# Mutational trials of a 67-residue minibinder against a fungal winged-helix domain protein

The target was an E2F/DP family winged-helix DNA-binding domain-containing protein from Mucorineae, possibly one domain of it. Every structure and every binding verdict below came from computational prediction; nothing was measured.

Target sequence: MTRYVTKQIKKQQQQQQPTKGLRLFSKQVCDKVAERGVTTYNEVADELTAEIRGHGHDDGGSSRSRALVDQKNIRRRVYDALNVLMAMNIITKDRKQIKWLGIPTSGPGLQYLKEEIQQEESRQQYLLASIQNSTLLLDDTLRHLARLKHLIQRNHQRRYTQQSCHLPFFIVTSNQPIYTEELSRDGKQALLNLGSSWMIKQDRDVLAKLWPGTTTL

Starting binder sequence: MIVVRSLGSRLRARRDDDDGRLRARVDGPAQVLTFEPRPLFPDEYVAVISAADDGRFPLVYRVRPAR

Predicted complex (target, then binder):
Amino acid sequence: MTRYVTKQIKKQQQQQQPTKGLRLFSKQVCDKVAERGVTTYNEVADELTAEIRGHGHDDGGSSRSRALVDQKNIRRRVYDALNVLMAMNIITKDRKQIKWLGIPTSGPGLQYLKEEIQQEESRQQYLLASIQNSTLLLDDTLRHLARLKHLIQRNHQRRYTQQSCHLPFFIVTSNQPIYTEELSRDGKQALLNLGSSWMIKQDRDVLAKLWPGTTTL
Amino acid sequence: MIVVRSLGSRLRARRDDDDGRLRARVDGPAQVLTFEPRPLFPDEYVAVISAADDGRFPLVYRVRPAR
């Protein structure tokens, strides 16, 4: 006979976490709606008020003003609990009628939450992959920059006896002899005959092959 | 089309309509670079395509395979 009413009064006298209290009250509201299948706000509120009074009237000699305040608090908490249950798609409200939709195992409320979670997880995975790709690109760019610095320093320090080429350059490789078919009058264009099996390698790739151990630091 | 950019210069290459041909073009000033490409590609015919010192195209260096 001395149950749950004490919890409402203790909330006013003690520090109590509202989230925990609302969650417990939501379970009681949920059980009432499930039991009836279809009900109304007033029916749920009146039944819970009656159960609280029947189980644990706080002092039995309460004034009428205290009883009215307790009823107001209970009704407000029922309203808040119903809003939570509607947001979870466990119940639905049509005018004054409240219908039980069920604890989601395959209901619309659970499906909506599952879809929202999946969308957020997909977005997170996309962002993580994008960060990884950007990090790999940054590292590769820094390595190439380090190779260019090394090359420039090397060119400043001494003369070389090797054949010179200029940046930018590229290398063409082929299984067949390579020859120049045409050279433009201004000397700025060439047409090369490479045969059927050939590849282009950019200066960036050639420098990486020359100095594979160059670090970003 | 392939565009290679370095140090303020551009080198462009595109496959010509006839397969087995490559058209290359140089734009802008050249930066002197020295290296020997043959040790990197010992089994292939190799051409190095870059701007000449006077900005003219191309300095072609061809290497026979080692075998």

The site poses a mixed chemical problem. Target strands spanning Cys165 to Ser174 and Gln189 to Asn193 offer backbone groups that need hydrogen-bonding partners. Between them lie greasy and aromatic side chains, including Phe169, Phe170, Ile171 and Leu192, with Leu151, Val206 and Leu210 contributed by nearby helices. Around this nonpolar ground sit polar and charged groups such as Arg154, Thr161, Gln162 and Lys201. A binder must cover the first kind of surface without burying charge, and satisfy the second without wasting contacts. The starting design met the target largely through its own strands, pairing backbone to backbone and placing nonpolar side chains between.

## 1. Trial 1: A13L, F35L and S50P

In the parent sequence, here the starting design, binder Ala13 lay against target Phe170. Binder Phe35 filled a nonpolar area formed by target Cys165, Phe169, Ile171, Val206 and Leu210. The side chain of binder Ser50 hydrogen-bonded to the backbone of target His166 and also touched Phe169.

The triple mutation was predicted to be harmful. The variant's placement on the target was too uncertain for new contacts to be described. Replacing a large aromatic ring with leucine and removing serine's hydroxyl may both have contributed, but the trial cannot separate them. The parent sequence stayed unchanged.

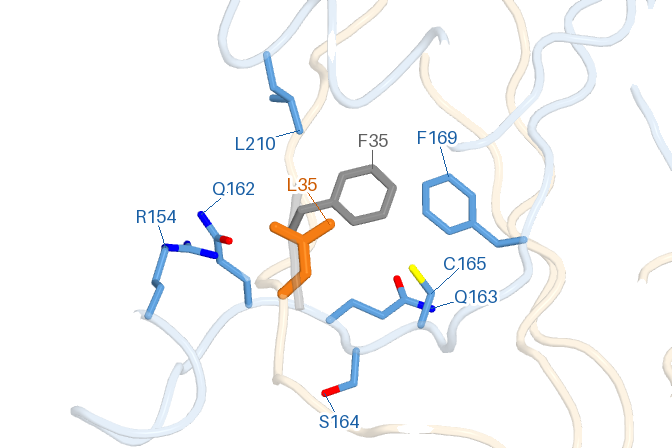
F35L with the old side chain in gray, the new one in orange and target residues, including Cys165, Phe169 and Leu210, in blue; the variant is laid onto the earlier pose. Dashes in these pictures mark polar contacts in a single prediction; the text follows the consensus of the predictions, so the two can differ.

## 2. Trial 2: L40F and R56Y

Binder Leu40, in a loop, rested on target Lys209 and Leu210. The side chain of binder Arg56 hydrogen-bonded to the backbone of target Asp186.

Together these mutations were predicted to be harmless, with no clear gain, and they were not carried forward. Phe40 kept its contact with Leu210, while Tyr56 only brushed Gly187. The retained nonpolar contact at position 40 may help explain the small effect.

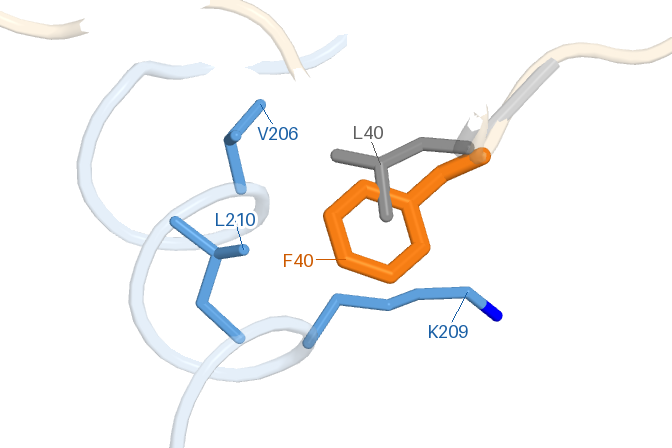
L40F beside target residues Val206, Lys209 and Leu210.

## 3. Trial 3: T34P and F57I

Binder Thr34 used its backbone to hydrogen-bond to target Arg154 and lay against Ser164. Binder Phe57 paired through its backbone with target Gly187 and covered Gly187, Lys188 and Gln189.

The pair was predicted to be helpful, and both mutations entered the parent sequence. Pro34 made a backbone hydrogen bond to Asn155 and sat against Tyr160 and His166. Ile57 kept the pairing with Gly187 and its contacts with Lys188 and Gln189. Proline's nonpolar ring probably suits the aromatic surface it met, though the gain belongs to the pair.

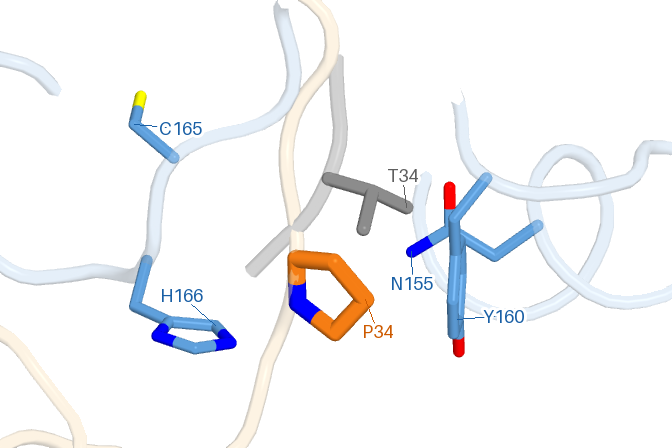
T34P beside target residues Asn155, Tyr160, Cys165 and His166, with the old binder laid onto the new pose.

## 4. Trial 4: V32G and V63R

Neither binder Val32, at the start of a strand, nor binder Val63, in a loop near the end of the chain, had a steady contact with the target.

The modelled interaction became stronger, and both mutations were kept. Gly32 now paired backbone to backbone with target Leu167, whereas Arg63 still had no steady contact. Nearby, binder Ala30 settled against His166, while Gln31 lost its contacts with Leu167 and Pro168. Glycine's lack of a side chain may have eased the new pairing.

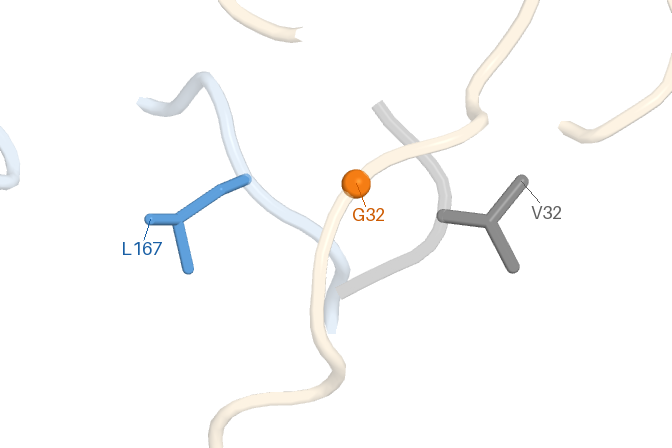
V32G beside target residue Leu167.

## 5. Trial 5: G20T, L33V and P39D

Binder Gly20 paired through its backbone with target Leu194 and Gly195. Binder Leu33 covered Leu151 and Ile152 and paired with Leu167. Binder Pro39 made no steady contact.

This combination, too, was expected to help, and all three mutations joined the parent sequence. Thr20 kept both backbone bonds and added side-chain contact with Gly195. Val33 preserved every listed contact of leucine, and Asp39 remained without a partner. Elsewhere, binder Glu44 gained a hydrogen bond to Thr173. Threonine's extra bulk over glycine plausibly contributed, but the three effects were not isolated.

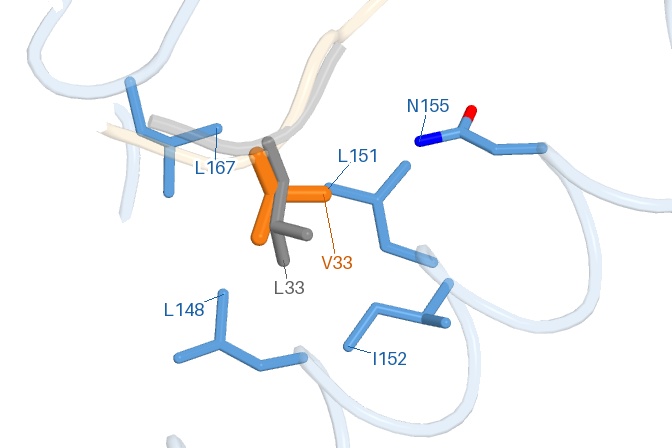
L33V beside target residues Leu148, Leu151, Ile152, Asn155 and Leu167.

## 6. Trial 6: V3T and I49S

Binder Val3 had no steady target contact. Binder Ile49, in a central strand, paired with the backbone of target Phe170 and covered both Phe170 and Leu192.

The modelled interaction became weaker, so the parent sequence was retained. Thr3 still touched nothing steadily. Ser49 lost the pairing and both nonpolar contacts, resting on Cys165 instead. A small polar side chain is probably a poor substitute for isoleucine on this greasy patch.

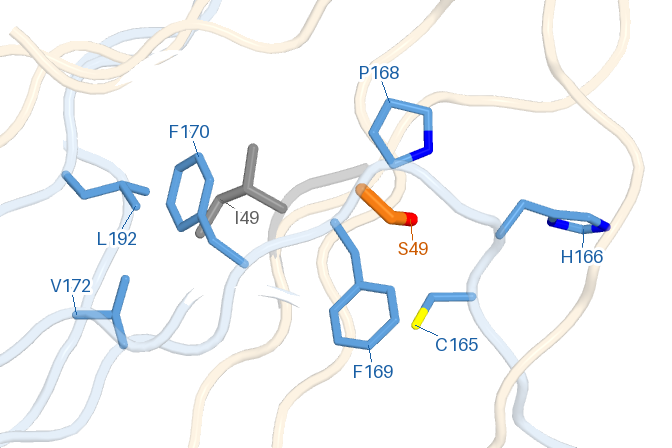
I49S beside target residues including Cys165, Phe169, Phe170 and Leu192.

## 7. Trial 7: I49L and R56L

Binder Ile49 again occupied the patch formed by target Phe170 and Leu192. The side chain of binder Arg56 hydrogen-bonded to the backbone of Asp186, and the residue also lay against Gly187.

These mutations were predicted to be harmful together, and neither was adopted. Leu49 reproduced all of isoleucine's listed contacts. Leu56 paired with the backbone of Gly187 and covered Lys188 and Ala190, but lost the bond to Asp186. The contacts do not settle why the pair fared worse.

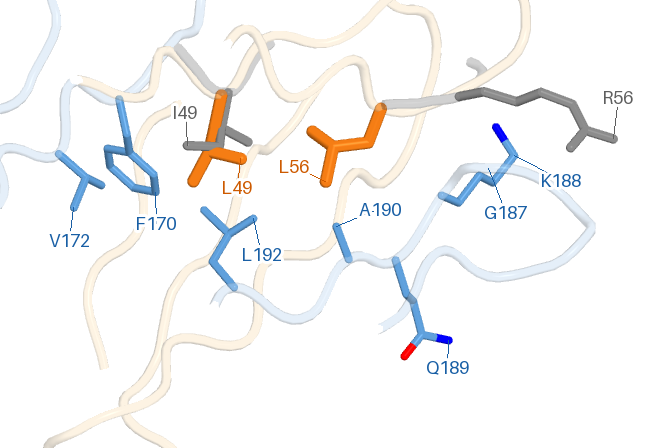
I49L and R56L beside target residues including Phe170, Gly187, Lys188 and Leu192.

## 8. Trial 8: F35N and I57T

By this stage binder Phe35 touched target Leu151, Cys165, Phe169, Val206, Leu207 and Leu210, and paired with the backbone of Cys165. Binder Ile57 paired with Gly187 and covered Lys188 and Gln189.

The double mutation was expected to hurt, leaving the parent sequence as it was. Asn35 made only slight contact with Gln162 and Gln163, and Thr57 had no steady contact at all. Asparagine is smaller and more polar than phenylalanine, so it probably could not replace the lost nonpolar coverage.

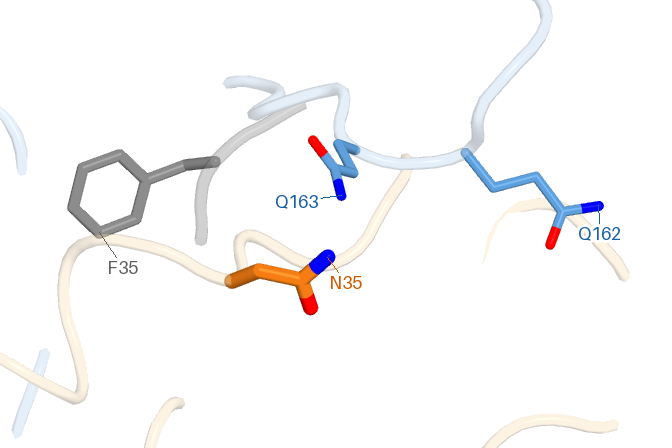
F35N beside target residues Gln162 and Gln163, with the old binder laid onto the new pose.

## 9. Trial 9: A30E and S50K

Binder Ala30 lay against target His166. The side chain of binder Ser50 hydrogen-bonded to the backbones of His166 and Pro168.

The modelled interaction became much weaker, and the parent sequence did not change. Glu30 actually gained hydrogen bonds to both the backbone and side chain of His166. Lys50 lost serine's bonds and lay against Cys165 and Phe169. Placing lysine's charge on that largely nonpolar surface is a plausible cost, although the two mutations were not tested apart.

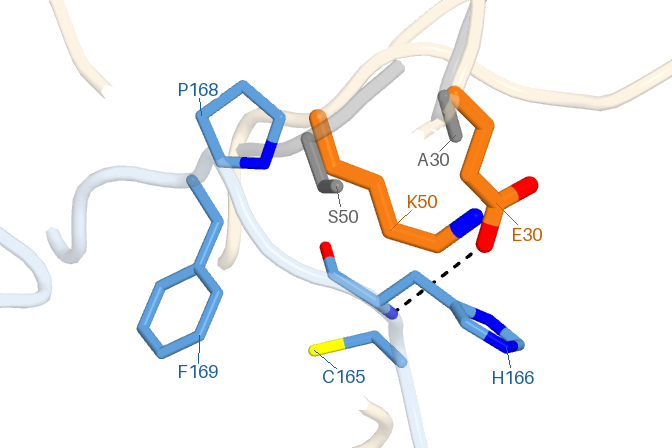
S50K and A30E beside target residues Cys165, His166, Pro168 and Phe169.

## 10. Trial 10: F41A and R64M

Binder Phe41, in a loop, covered target Ile171, Thr173 and Lys201. Binder Arg64 came only marginally near Asn175.

The pair was predicted to be harmful and was set aside. Neither Ala41 nor Met64 had a steady target contact. The loss of phenylalanine's broad aromatic surface is the likelier reason, since Arg64 had contributed little contact to begin with.

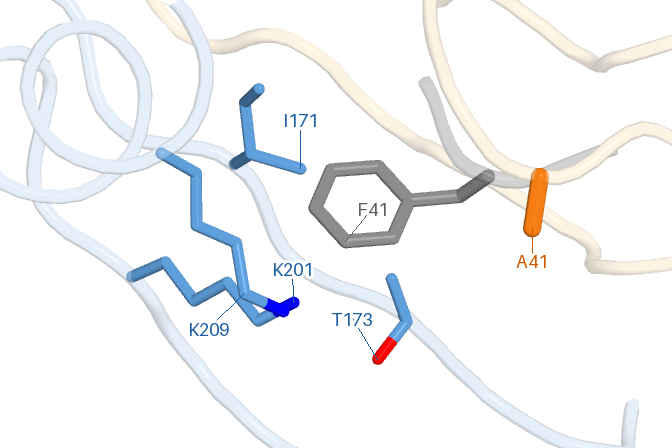
F41A beside target residues Ile171, Thr173, Lys201 and Lys209.

## 11. Trial 11: D19A and P58R

Binder Asp19 hydrogen-bonded through its backbone to target Trp198. Binder Pro58 made no steady contact.

The modelled interaction became stronger, and both mutations were carried forward. Ala19 kept the backbone bond. The side chain of Arg58 hydrogen-bonded to the backbones of Gln162 and Ser164. Binder Ser50 gave up its hydrogen bonds to His166 and Pro168 and touched Phe169 instead. Arginine's long polar side chain probably contributed by reaching groups that proline could not engage.

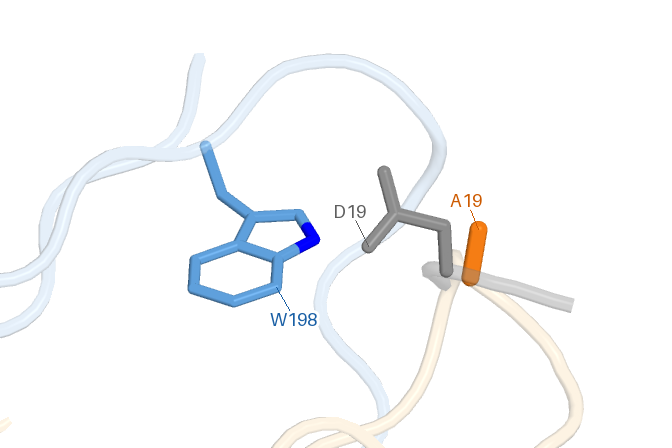
D19A beside target residue Trp198.

## 12. Trial 12: R12E and L40D

Binder Arg12 grazed target Phe170. Binder Leu40 made slight contact with Ile171, Val206 and Leu210.

No clear change in predicted binding followed, so these apparently harmless mutations were not adopted. Glu12 grazed Phe170 just as arginine had. Asp40 formed a salt bridge with Arg154 and still touched Leu210, but binder Phe41 lost contact with Thr173 and Lys201. The new charge pairing may have been offset by such losses.

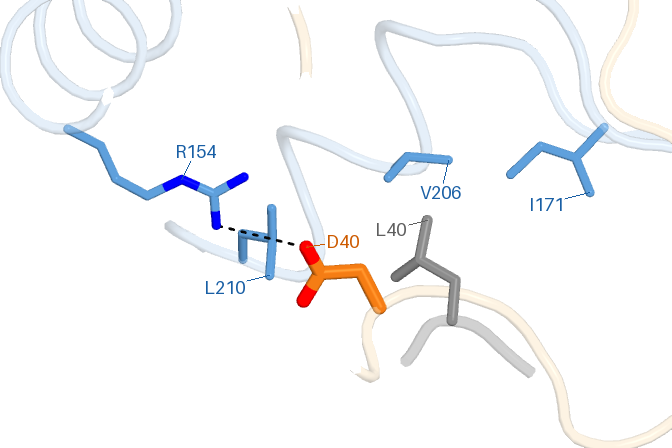
L40D beside target residues Arg154, Ile171, Val206 and Leu210.

## 13. Trial 13: P34E, A47G and I49Q

Binder Pro34 made a backbone hydrogen bond to target Asn155 and sat against Tyr160 and His166. Binder Ala47 paired with Val172 and touched Ile178. Binder Ile49 paired with Phe170 and covered Phe170 and Leu192.

The triple mutation was expected to hurt badly, and the parent sequence was kept. The binder shifted on the target. Glu34 formed several hydrogen bonds around Thr161 and Gln162, Gly47 lost contact with Ile178, and Gln49 lost Leu192. Backbone bonds from binder Ala19 and Thr20 also disappeared. Reduced nonpolar coverage is a likely factor, but no single mutation can be blamed.

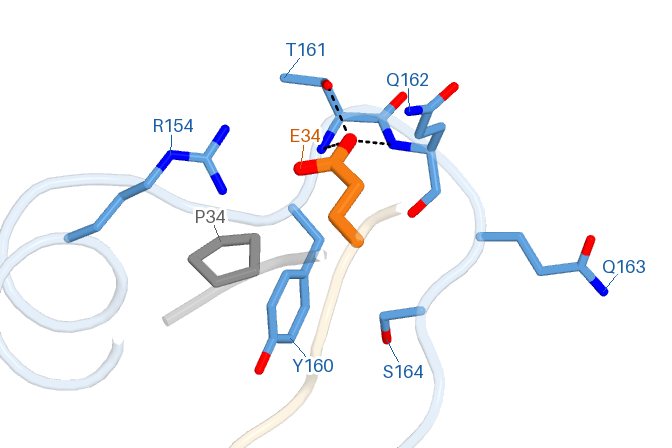
P34E beside target residues including Tyr160, Thr161, Gln162 and Ser164, with the old binder laid onto the new pose.

## 14. Trial 14: R15L and F35Y

Binder Arg15 lay against target Trp198. Binder Phe35 occupied its nonpolar site among Leu151, Cys165, Phe169, Val206, Leu207 and Leu210.

Predicted binding was essentially unchanged, and neither mutation was carried forward. Leu15 still rested on Trp198. Tyr35 retained its pairing with Cys165 and its contacts with Cys165, Phe169 and Val206, though not those with the three leucines. Keeping an aromatic ring probably limited the damage.

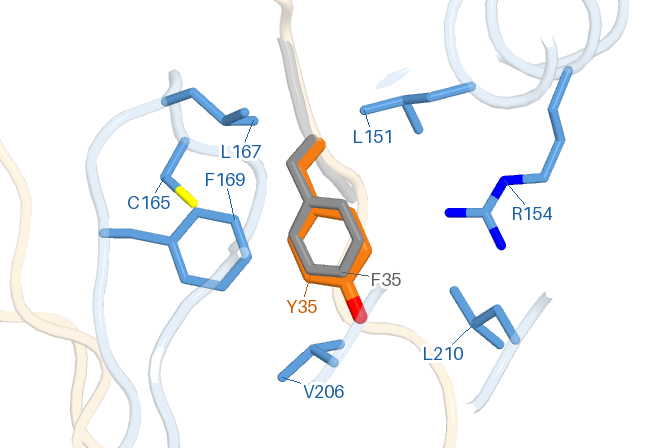
F35Y beside target residues including Leu151, Cys165, Phe169, Val206 and Leu210.

## 15. Trial 15: A13W, E36L and I49L

Binder Ala13 touched target Phe170, and Ile49 covered Phe170 and Leu192. Binder Glu36 was richly bonded: its backbone hydrogen-bonded to Arg154, and its side chain to the backbone of Thr161 and the side chains of Thr161 and Ser164.

The combination was predicted to be harmful, and the parent sequence stood. Trp13 added contact with Ile200, and Leu49 kept isoleucine's listed contacts. Leu36, however, only skimmed Arg154, Gln163 and Ser164. Leucine's side chain cannot hydrogen-bond, which probably explains part of the loss.

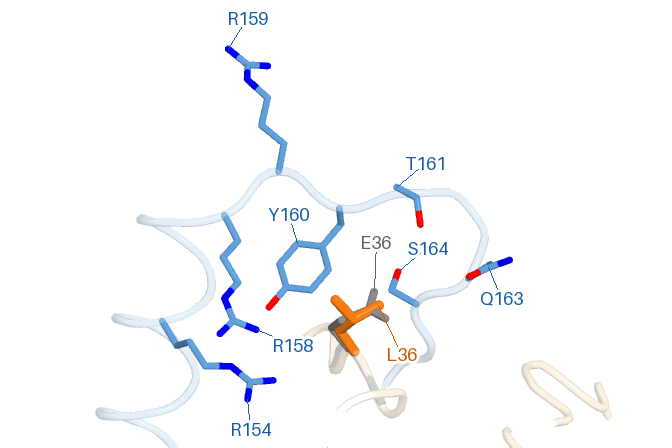
E36L beside target residues including Arg154, Thr161, Gln163 and Ser164.

## Final design

The best design overall was the parent sequence established in Trial 11. It carried D19A, G20T, V32G, L33V, T34P, P39D, F57I, P58R and V63R, and its predicted binding was far stronger than that of the starting design.

Final binder sequence: MIVVRSLGSRLRARRDDDATRLRARVDGPAQGVPFEPRDLFPDEYVAVISAADDGRIRLVYRRRPAR

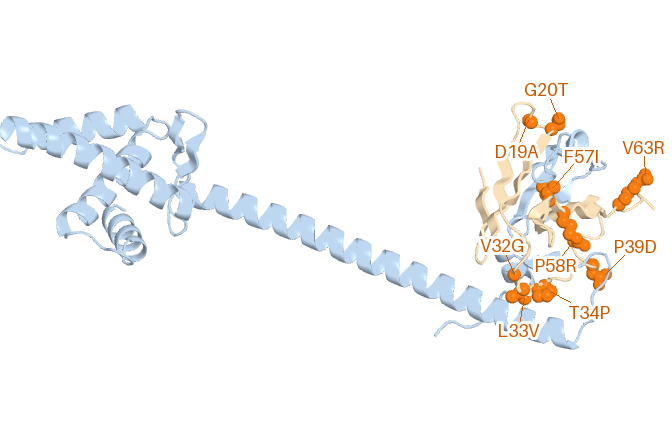
The whole final complex, with the target in pale blue, the binder in pale orange and the side chains that differ from the start shown as orange spheres.

## What this target wants from a binder

The predictions favor a large aromatic side chain at binder position 35, against target Cys165, Phe169 and Val206. Phenylalanine was retained, tyrosine was tolerated, and leucine and asparagine appeared only in harmful combinations. Position 49 favors isoleucine against Phe170 and Leu192. Serine and glutamine lost contacts there, while leucine kept them yet twice belonged to weaker combinations. Phenylalanine also appears valuable at position 41.

Around this core, the predictions favor proline at 34, glutamate at 36 and arginine at 58, the last two hydrogen-bonding around Thr161 to Ser164. Glycine at 32 and threonine at 20 accompany useful backbone pairing. Small residues at 30 and 50 look safer than the charged pair tested there. Position 40 seems permissive: phenylalanine and aspartate were both harmless in their combinations.

The main things to avoid are polar replacements on the greasy center and the loss of well-bonded polar groups at its edge. New hydrogen bonds alone are no guarantee, as Glu30 and Glu34 showed. Because every trial combined mutations, these preferences remain provisional until each is tested alone.